# Designing a minibinder for a BRCT domain-containing protein

The target is a BRCT domain-containing protein from a Rhodospirillaceae bacterium.

Target sequence: MAGKTLVFTGTLTAMGRAEAKMQAERYGARVSNTISKKTDYLIAGEAAGSKATKAQQLGITILSEEEWISLLDDYSS

Starting binder: SMSIEELIEKYRRKFRKNRKARRRVKRIVRFVRKLMRRLGKTRRGRRKIFRIANYLFRQLLRDYRASQ

Predicted complex (target, then binder):
């Protein structure tokens, strides 16, 4: 994930937001609070709301929490 | 091969004596059970759930060892 920019939205149930940020940063990603055209992934937990809509409008890849964890698993090998 | 339920019991037993780790185990189990309802009806879905659960438990184990 080196050089990728991530945004988290909604409620994560498998891990907390702080834990998710640490995992992302461990693999070289940046975590932002703001969606922009520089955003590579939006990680959408439950009740993600308007940020998911904005991500769709900007063509940003949206991942569910389990898809995010699967991505982490792929990089951890 | 190990089932999802066997994986859960393995880590419940391993962390039985540590309150913080038990809370994380409970959170992981709750998440896995939600996935089982949505994805657990197919063999492919159950394999995906196992990989996800194994990753989360391995991260818990890594964090626990680092804190000793």
């Amino acid at each position: 994930m080196a050089g990728k920019t991530l945004v988290f939205t909604g409620t994560l149930t498998a891990m907390g937001r702080a834990e998710a940020k640490m995992q992302a940063e461990r693999y070289g990603a940046r975590v932002s609070n703001t969606i922009s055209k520089k955003t590579d992934y939006l990680i959408a937990g439950e009740a993600a709301g308007s940020k998911a809509t904005k991500a769709q409008q900007l063509g940003i890849t949206i991942l569910s929490e389990e898809e995010w964890i699967s991505l982490l698993d792929d990089y951890s090998s | 091969s190990m089932s999802i339920e066997e994986l859960i019991e393995k880590y419940r037993r391993k962390f039985r004596k540590n309150r913080k780790a038990r809370r994380r185990v409970k959170r992981i189990v709750r998440f896995v059970r939600k996935l089982m309802r949505r994805l657990g009806k197919t063999r492919r879905g159950r394999r995906k759930i196992f990989r996800i659960a194994n990753y989360l438990f391995r991260q818990l184990l890594r964090d626990y060892r680092a804190s000793q």

All structures here are computed, and every verdict on binding is a prediction drawn from a modelled interface rather than a measurement.

## Aromatic positions on helices 2 and 3

The first variant is F31Y. In the starting design, our initial reference, Phe31 of helix 2 packs against the target's loop residues Thr13 and Ala14 and its helical Glu65, Glu66 and Ile69. For binding to the target, F31Y is predicted to be beneficial. Tyr31 retains Thr13, Ala14 and Ile69 and hydrogen bonds to the Glu66 backbone, while the binder's Lys48 gains a salt bridge to Glu66. The hydroxyl probably suits this partly polar site. The variant becomes the reference.

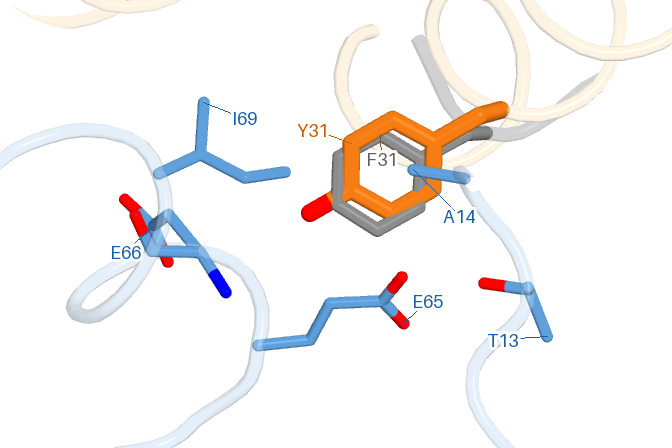
F31Y beside the target's Thr13, Ala14, Glu65, Glu66 and Ile69, with the old side chain gray, the new one orange and target residues blue. Only one of the repeated predictions is pictured each time, with dashes for its possible hydrogen bonds; some don't hold up in repeat predictions, and the text doesn't count them.

Next comes R23K+Y55W. The binder's Arg23 has no steady target contact, whereas Tyr55 on helix 3 hydrogen bonds to the target's Gln23 and lies against Ile69, Leu72, Asp73 and Ser76. As long as this pair is included, the binder is expected to outbind the reference. Trp55 extends the packing to Met15 and Tyr27 and hydrogen bonds to Tyr27 and Ser76, although the Lys48 bridge and Tyr31's contact with Ile69 lapse. Lys23 stays off the target, so the larger ring is the likelier, though unproven, cause. Both replacements enter the reference.

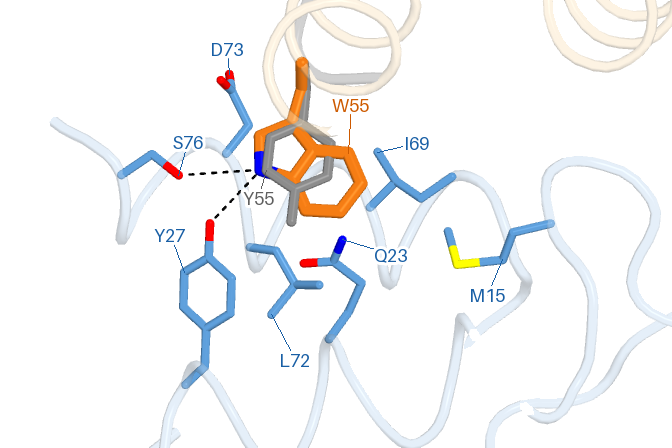
Y55W among the target's Met15, Gln23, Tyr27, Ile69, Leu72, Asp73 and Ser76.

## Helix 1 and the start of helix 2

E5P replaces a helix 1 glutamate with no lasting target contact. Upon this replacement, the complex is predicted to form about as readily. Pro5 makes no contact either, and proline is often tolerated near the start of a helix. The reference is unchanged.

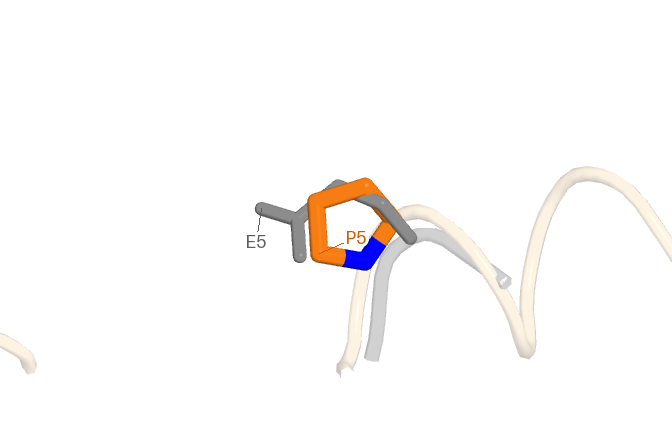
E5P, with no target residue near enough to draw.

K14L+R22K alters Lys14 on helix 1 and Arg22 on helix 2, neither of which engages the target. For predicted binding, the pair is inconsequential. The new side chains also remain outside the interface, which probably explains the result, and neither is kept.

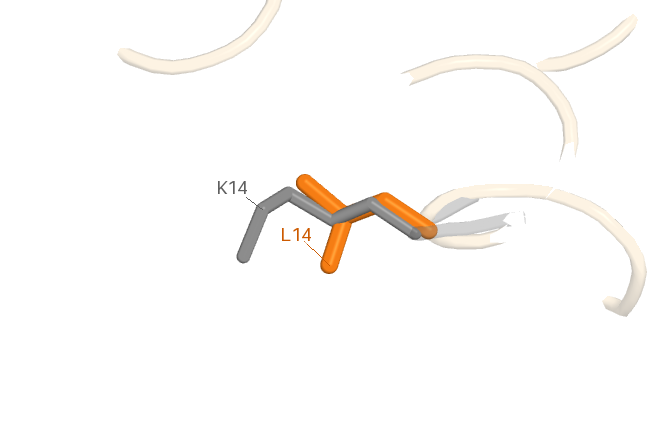
K14L, with no target residue in drawing range.

## Helix 3 and neighboring contacts

In R38A+R62K, helix 2 gives up Arg38, which forms a salt bridge with the target's Glu66, and helix 3 gives up Arg62, which sits near the like-charged target Arg26. With both included, the binder is expected to fall far short of the reference. Neither new residue holds a contact, and Trp55 loses its hydrogen bond to Tyr27. Lost contacts may outweigh both the relief of repulsion and a restored Lys48 bridge, but the two replacements cannot be judged separately. Both are discarded.

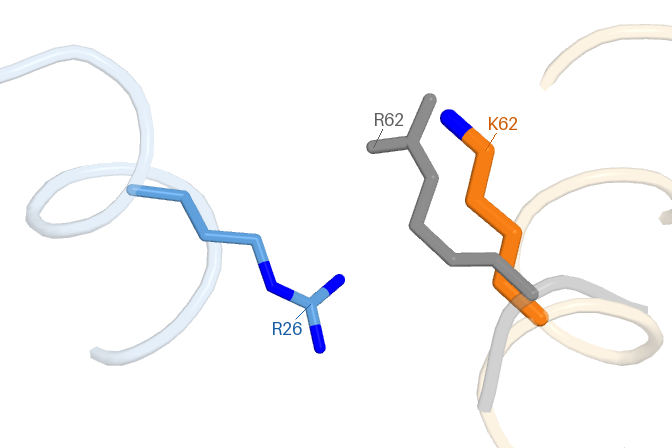
R62K near the target's Arg26.

K48P+I52V changes two helix 3 residues: Lys48 grazes the target's Ser70, and Ile52 packs on Glu66 and Ile69. Upon these replacements, the complex is predicted to form far less readily. No reliable binding arrangement emerges. Proline may distort the helix, or the shorter valine may leave a gap. The reference stands.

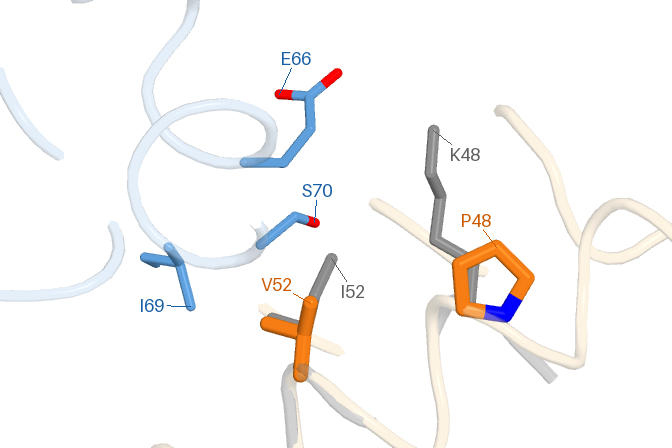
I52V and K48P, overlaid on the reference pose, with the target's Glu66, Ile69 and Ser70.

W55R+Q59F replaces the tryptophan spanning the target's Met15, Tyr27, Ile69 and Leu72, along with the glutamine resting on Gln23. For binding, the pair is predicted to be very harmful. Arg55 forms a salt bridge with Asp73 but otherwise touches only Ile69, while Phe59 picks up Met15, Gln23 and Leu72. These contacts apparently cannot substitute for the broad indole ring, and the variant is dropped.

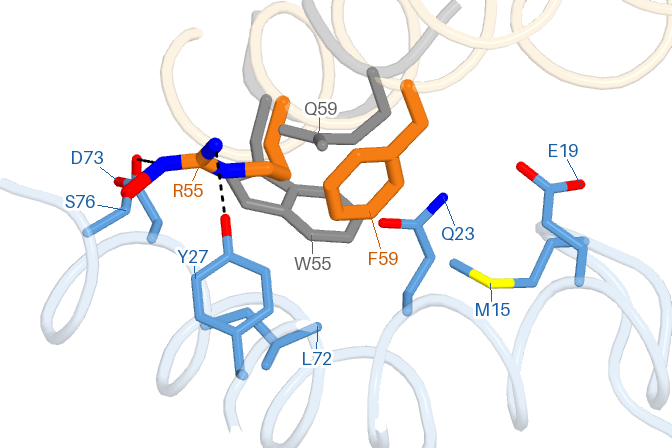
W55R and Q59F with the target's Met15, Glu19, Gln23, Tyr27, Leu72, Asp73 and Ser76.

R38N+W55F again changes the binder's partner for Glu66 and its broadly packed tryptophan. As long as these replacements are present, the binder is expected to underperform the reference by a wide margin. Asn38 has no steady partner. Phe55 packs on Ile69, Leu72, Asp73 and Ser76 but misses Met15, Gln23 and Tyr27 and cannot donate a side-chain hydrogen bond. Aromatic character alone may be insufficient, although Asn38 could share the blame. Neither is retained.

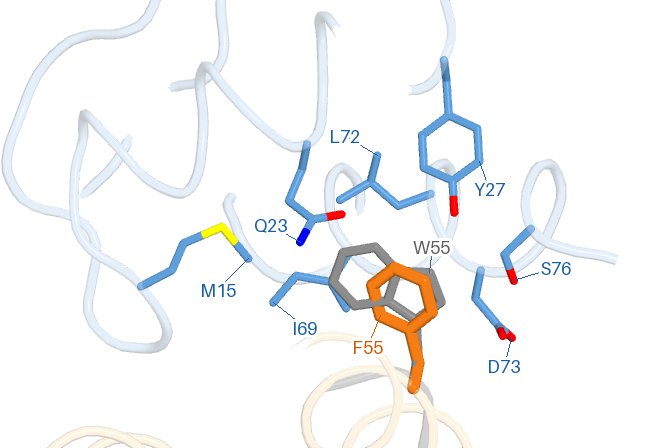
W55F facing the target's Met15, Gln23, Tyr27, Ile69, Leu72, Asp73 and Ser76.

R24H+R51Y replaces two salt-bridging arginines: Arg24 on helix 2 pairs with the target's Glu19, and Arg51 on helix 3 with Asp73 and Asp74. Upon this change, the modelled complex forms much less readily. The binder's placement becomes uncertain, plausibly because two positive charges facing acidic sites disappear together. Both arginines stay.

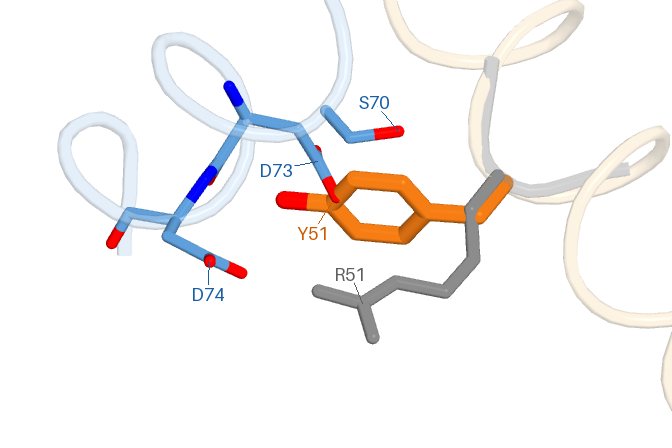
R51Y, superimposed on the reference pose, near the target's Ser70, Asp73 and Asp74.

R51H+D63E changes the same bridging Arg51 and also Asp63 of helix 3, which pairs with the target's Arg26 while lying near the like-charged Glu19. For binding to the target, this combination is predicted to be strongly detrimental. His51 only brushes Asp73, and Glu63 loses its salt bridge yet remains near Glu19. Histidine is shorter than arginine and mostly neutral, so it probably serves the aspartates poorly, but either replacement could matter. The reference remains.

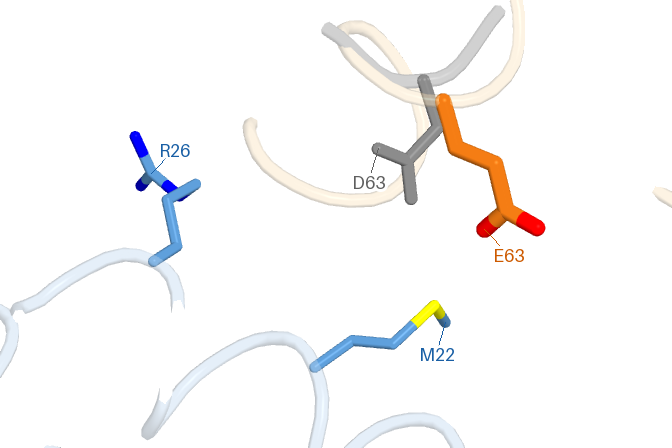
D63E beside the target's Met22 and Arg26.

## Helix 2 and the target loop

K26R+L39G alters the binder's Lys26 and Leu39, both on helix 2 and without steady target contacts. With this pair included, the binder is predicted to outbind the reference. Neither new residue engages the target, and the Arg38 bridge to Glu66 is lost, so the contacts do not explain the gain. That bridge appears dispensable, which cautions against blaming its loss alone for the earlier results at position 38. This variant becomes the reference.

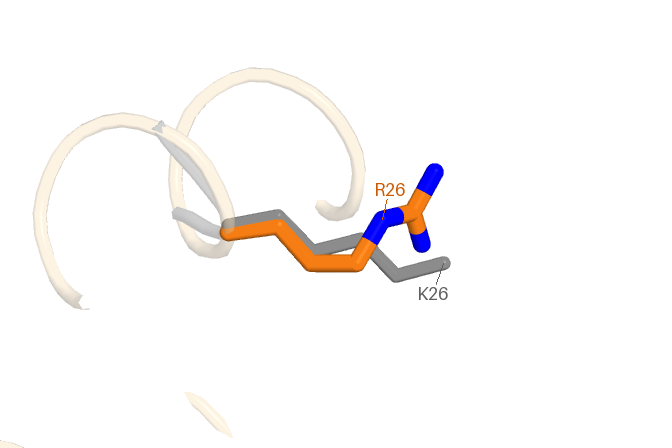
K26R, with no target residue close enough to show.

Y31R+R51H replaces the ring packed on the target's Thr13 and Ala14 and the arginine paired with Asp73 and Asp74. Upon these replacements, the complex is expected to form far less readily. The model finds no dependable pose. Losing ring packing and charge pairing on separate helices may be too much at once, and the variant is set aside.

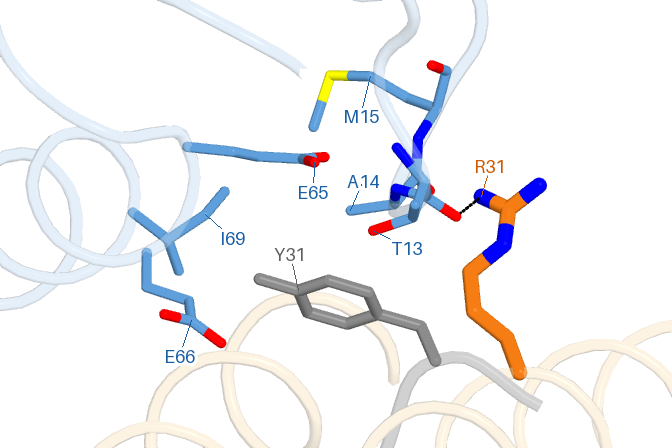
Y31R with the target's Thr13, Ala14, Met15, Glu65, Glu66 and Ile69.

R27N acts alone. The binder's Arg27 hydrogen bonds to the backbone of the target's Leu12, Thr13 and Met15 and packs on Ala14 and Met15. For predicted binding, R27N is severely harmful. Asn27 just skims Thr13, and Trp55 stops packing on the target's Tyr27. Asparagine is polar but probably too short to grip this loop. Arg27 is kept.

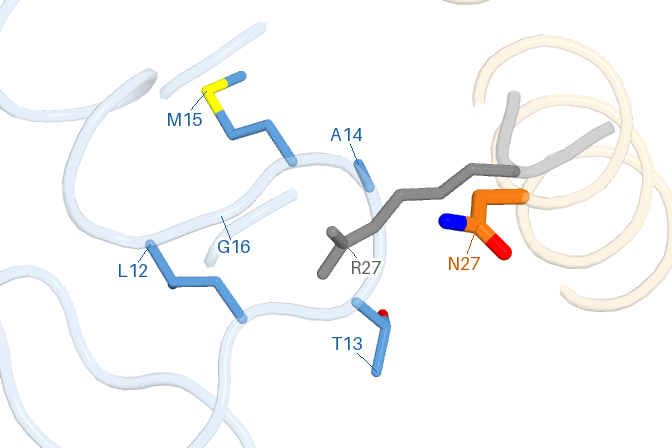
R27N beside the target loop from Leu12 to Gly16.

R27F+K34R replaces that loop-binding arginine and Lys34, which forms a salt bridge with the target's Glu46. As long as both are included, the binder is expected to trail the reference badly. Arg34 preserves the bridge, while Phe27 packs on Thr13, Ala14 and Met15 without hydrogen bonding, and Trp55 loses hold of Tyr27. The missing backbone bonds are the likelier cause, although the pair does not isolate it. Neither replacement is adopted.

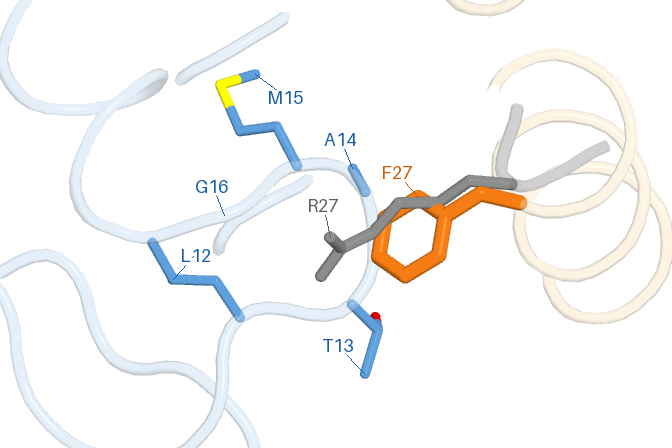
R27F against the target's Leu12, Thr13, Ala14, Met15 and Gly16.

R24N+W55N changes the arginine paired with the target's Glu19 and the tryptophan lying across Met15, Tyr27, Ile69 and Leu72. Upon this change, the complex is predicted to form much less readily. No trustworthy arrangement is found, probably because small, neutral asparagines supply neither the charge nor the broad nonpolar surface. The reference holds.

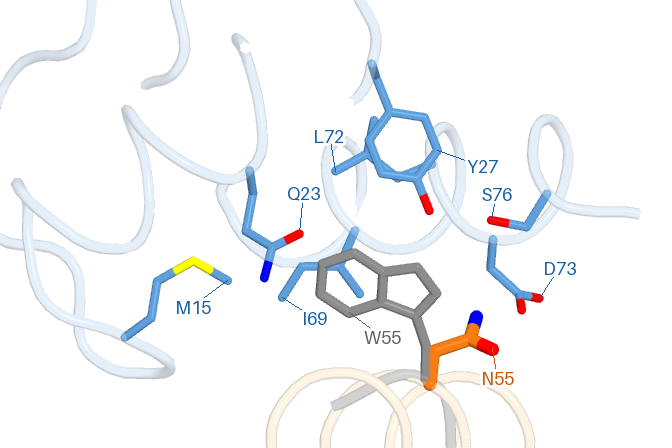
W55N, laid onto the reference pose, among the target's Met15, Gln23, Tyr27, Ile69, Leu72, Asp73 and Ser76.

R27L changes only the arginine bonded to the target's loop backbone. For binding, it is predicted to be highly damaging. Leu27 touches just Ala14, Trp55 loses its contacts with Tyr27, and Gln59 no longer packs on Gln23. Taken with asparagine and phenylalanine, leucine suggests that this site needs both reach and hydrogen-bond donors, and that its grip helps seat helix 3. The replacement is not kept.

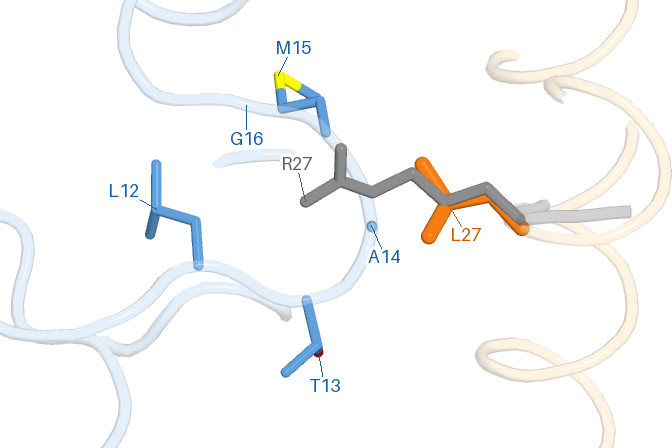
R27L next to target residues Leu12 through Gly16.

## What the predictions favor

The best design carries R23K+K26R+F31Y+L39G+Y55W. It is predicted to bind far better than the starting design, and its interface is modelled with confidence.

Final binder: SMSIEELIEKYRRKFRKNRKARKRVRRIVRYVRKLMRRGGKTRRGRRKIFRIANWLFRQLLRDYRASQ

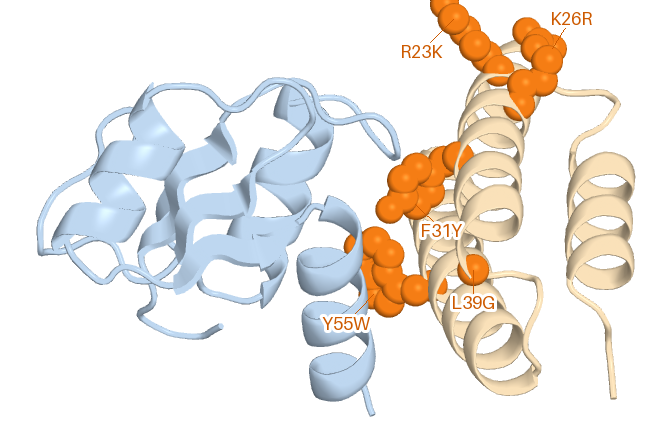
The final complex, with the target pale blue, the binder pale orange and side chains that differ from the start as orange spheres.

On helix 2, the predictions favor Arg27, whose long side chain donates hydrogen bonds to the target's loop backbone, and Tyr31, whose ring packs on Thr13 and Ala14. On helix 3 they favor Trp55, broad enough to span the target's Met15, Tyr27, Ile69 and Leu72 while hydrogen bonding to Tyr27. The binder's Leu35, Ile52 and Leu56 add nonpolar packing around Glu66, Ile69 and Ala14.

Around this core, the modelled interface pairs opposite charges: binder Arg24 with target Glu19, Lys34 with Glu46, Arg51 with Asp73 and Asp74, and Asp63 with Arg26. These positions are changed only in combinations, so their individual importance is less certain.

The predictions argue most directly against short or nonpolar residues at binder position 27. They also discourage giving up the tryptophan at 55, removing the positive charges at 24 and 51, and combining proline at 48 with a smaller side chain at 52.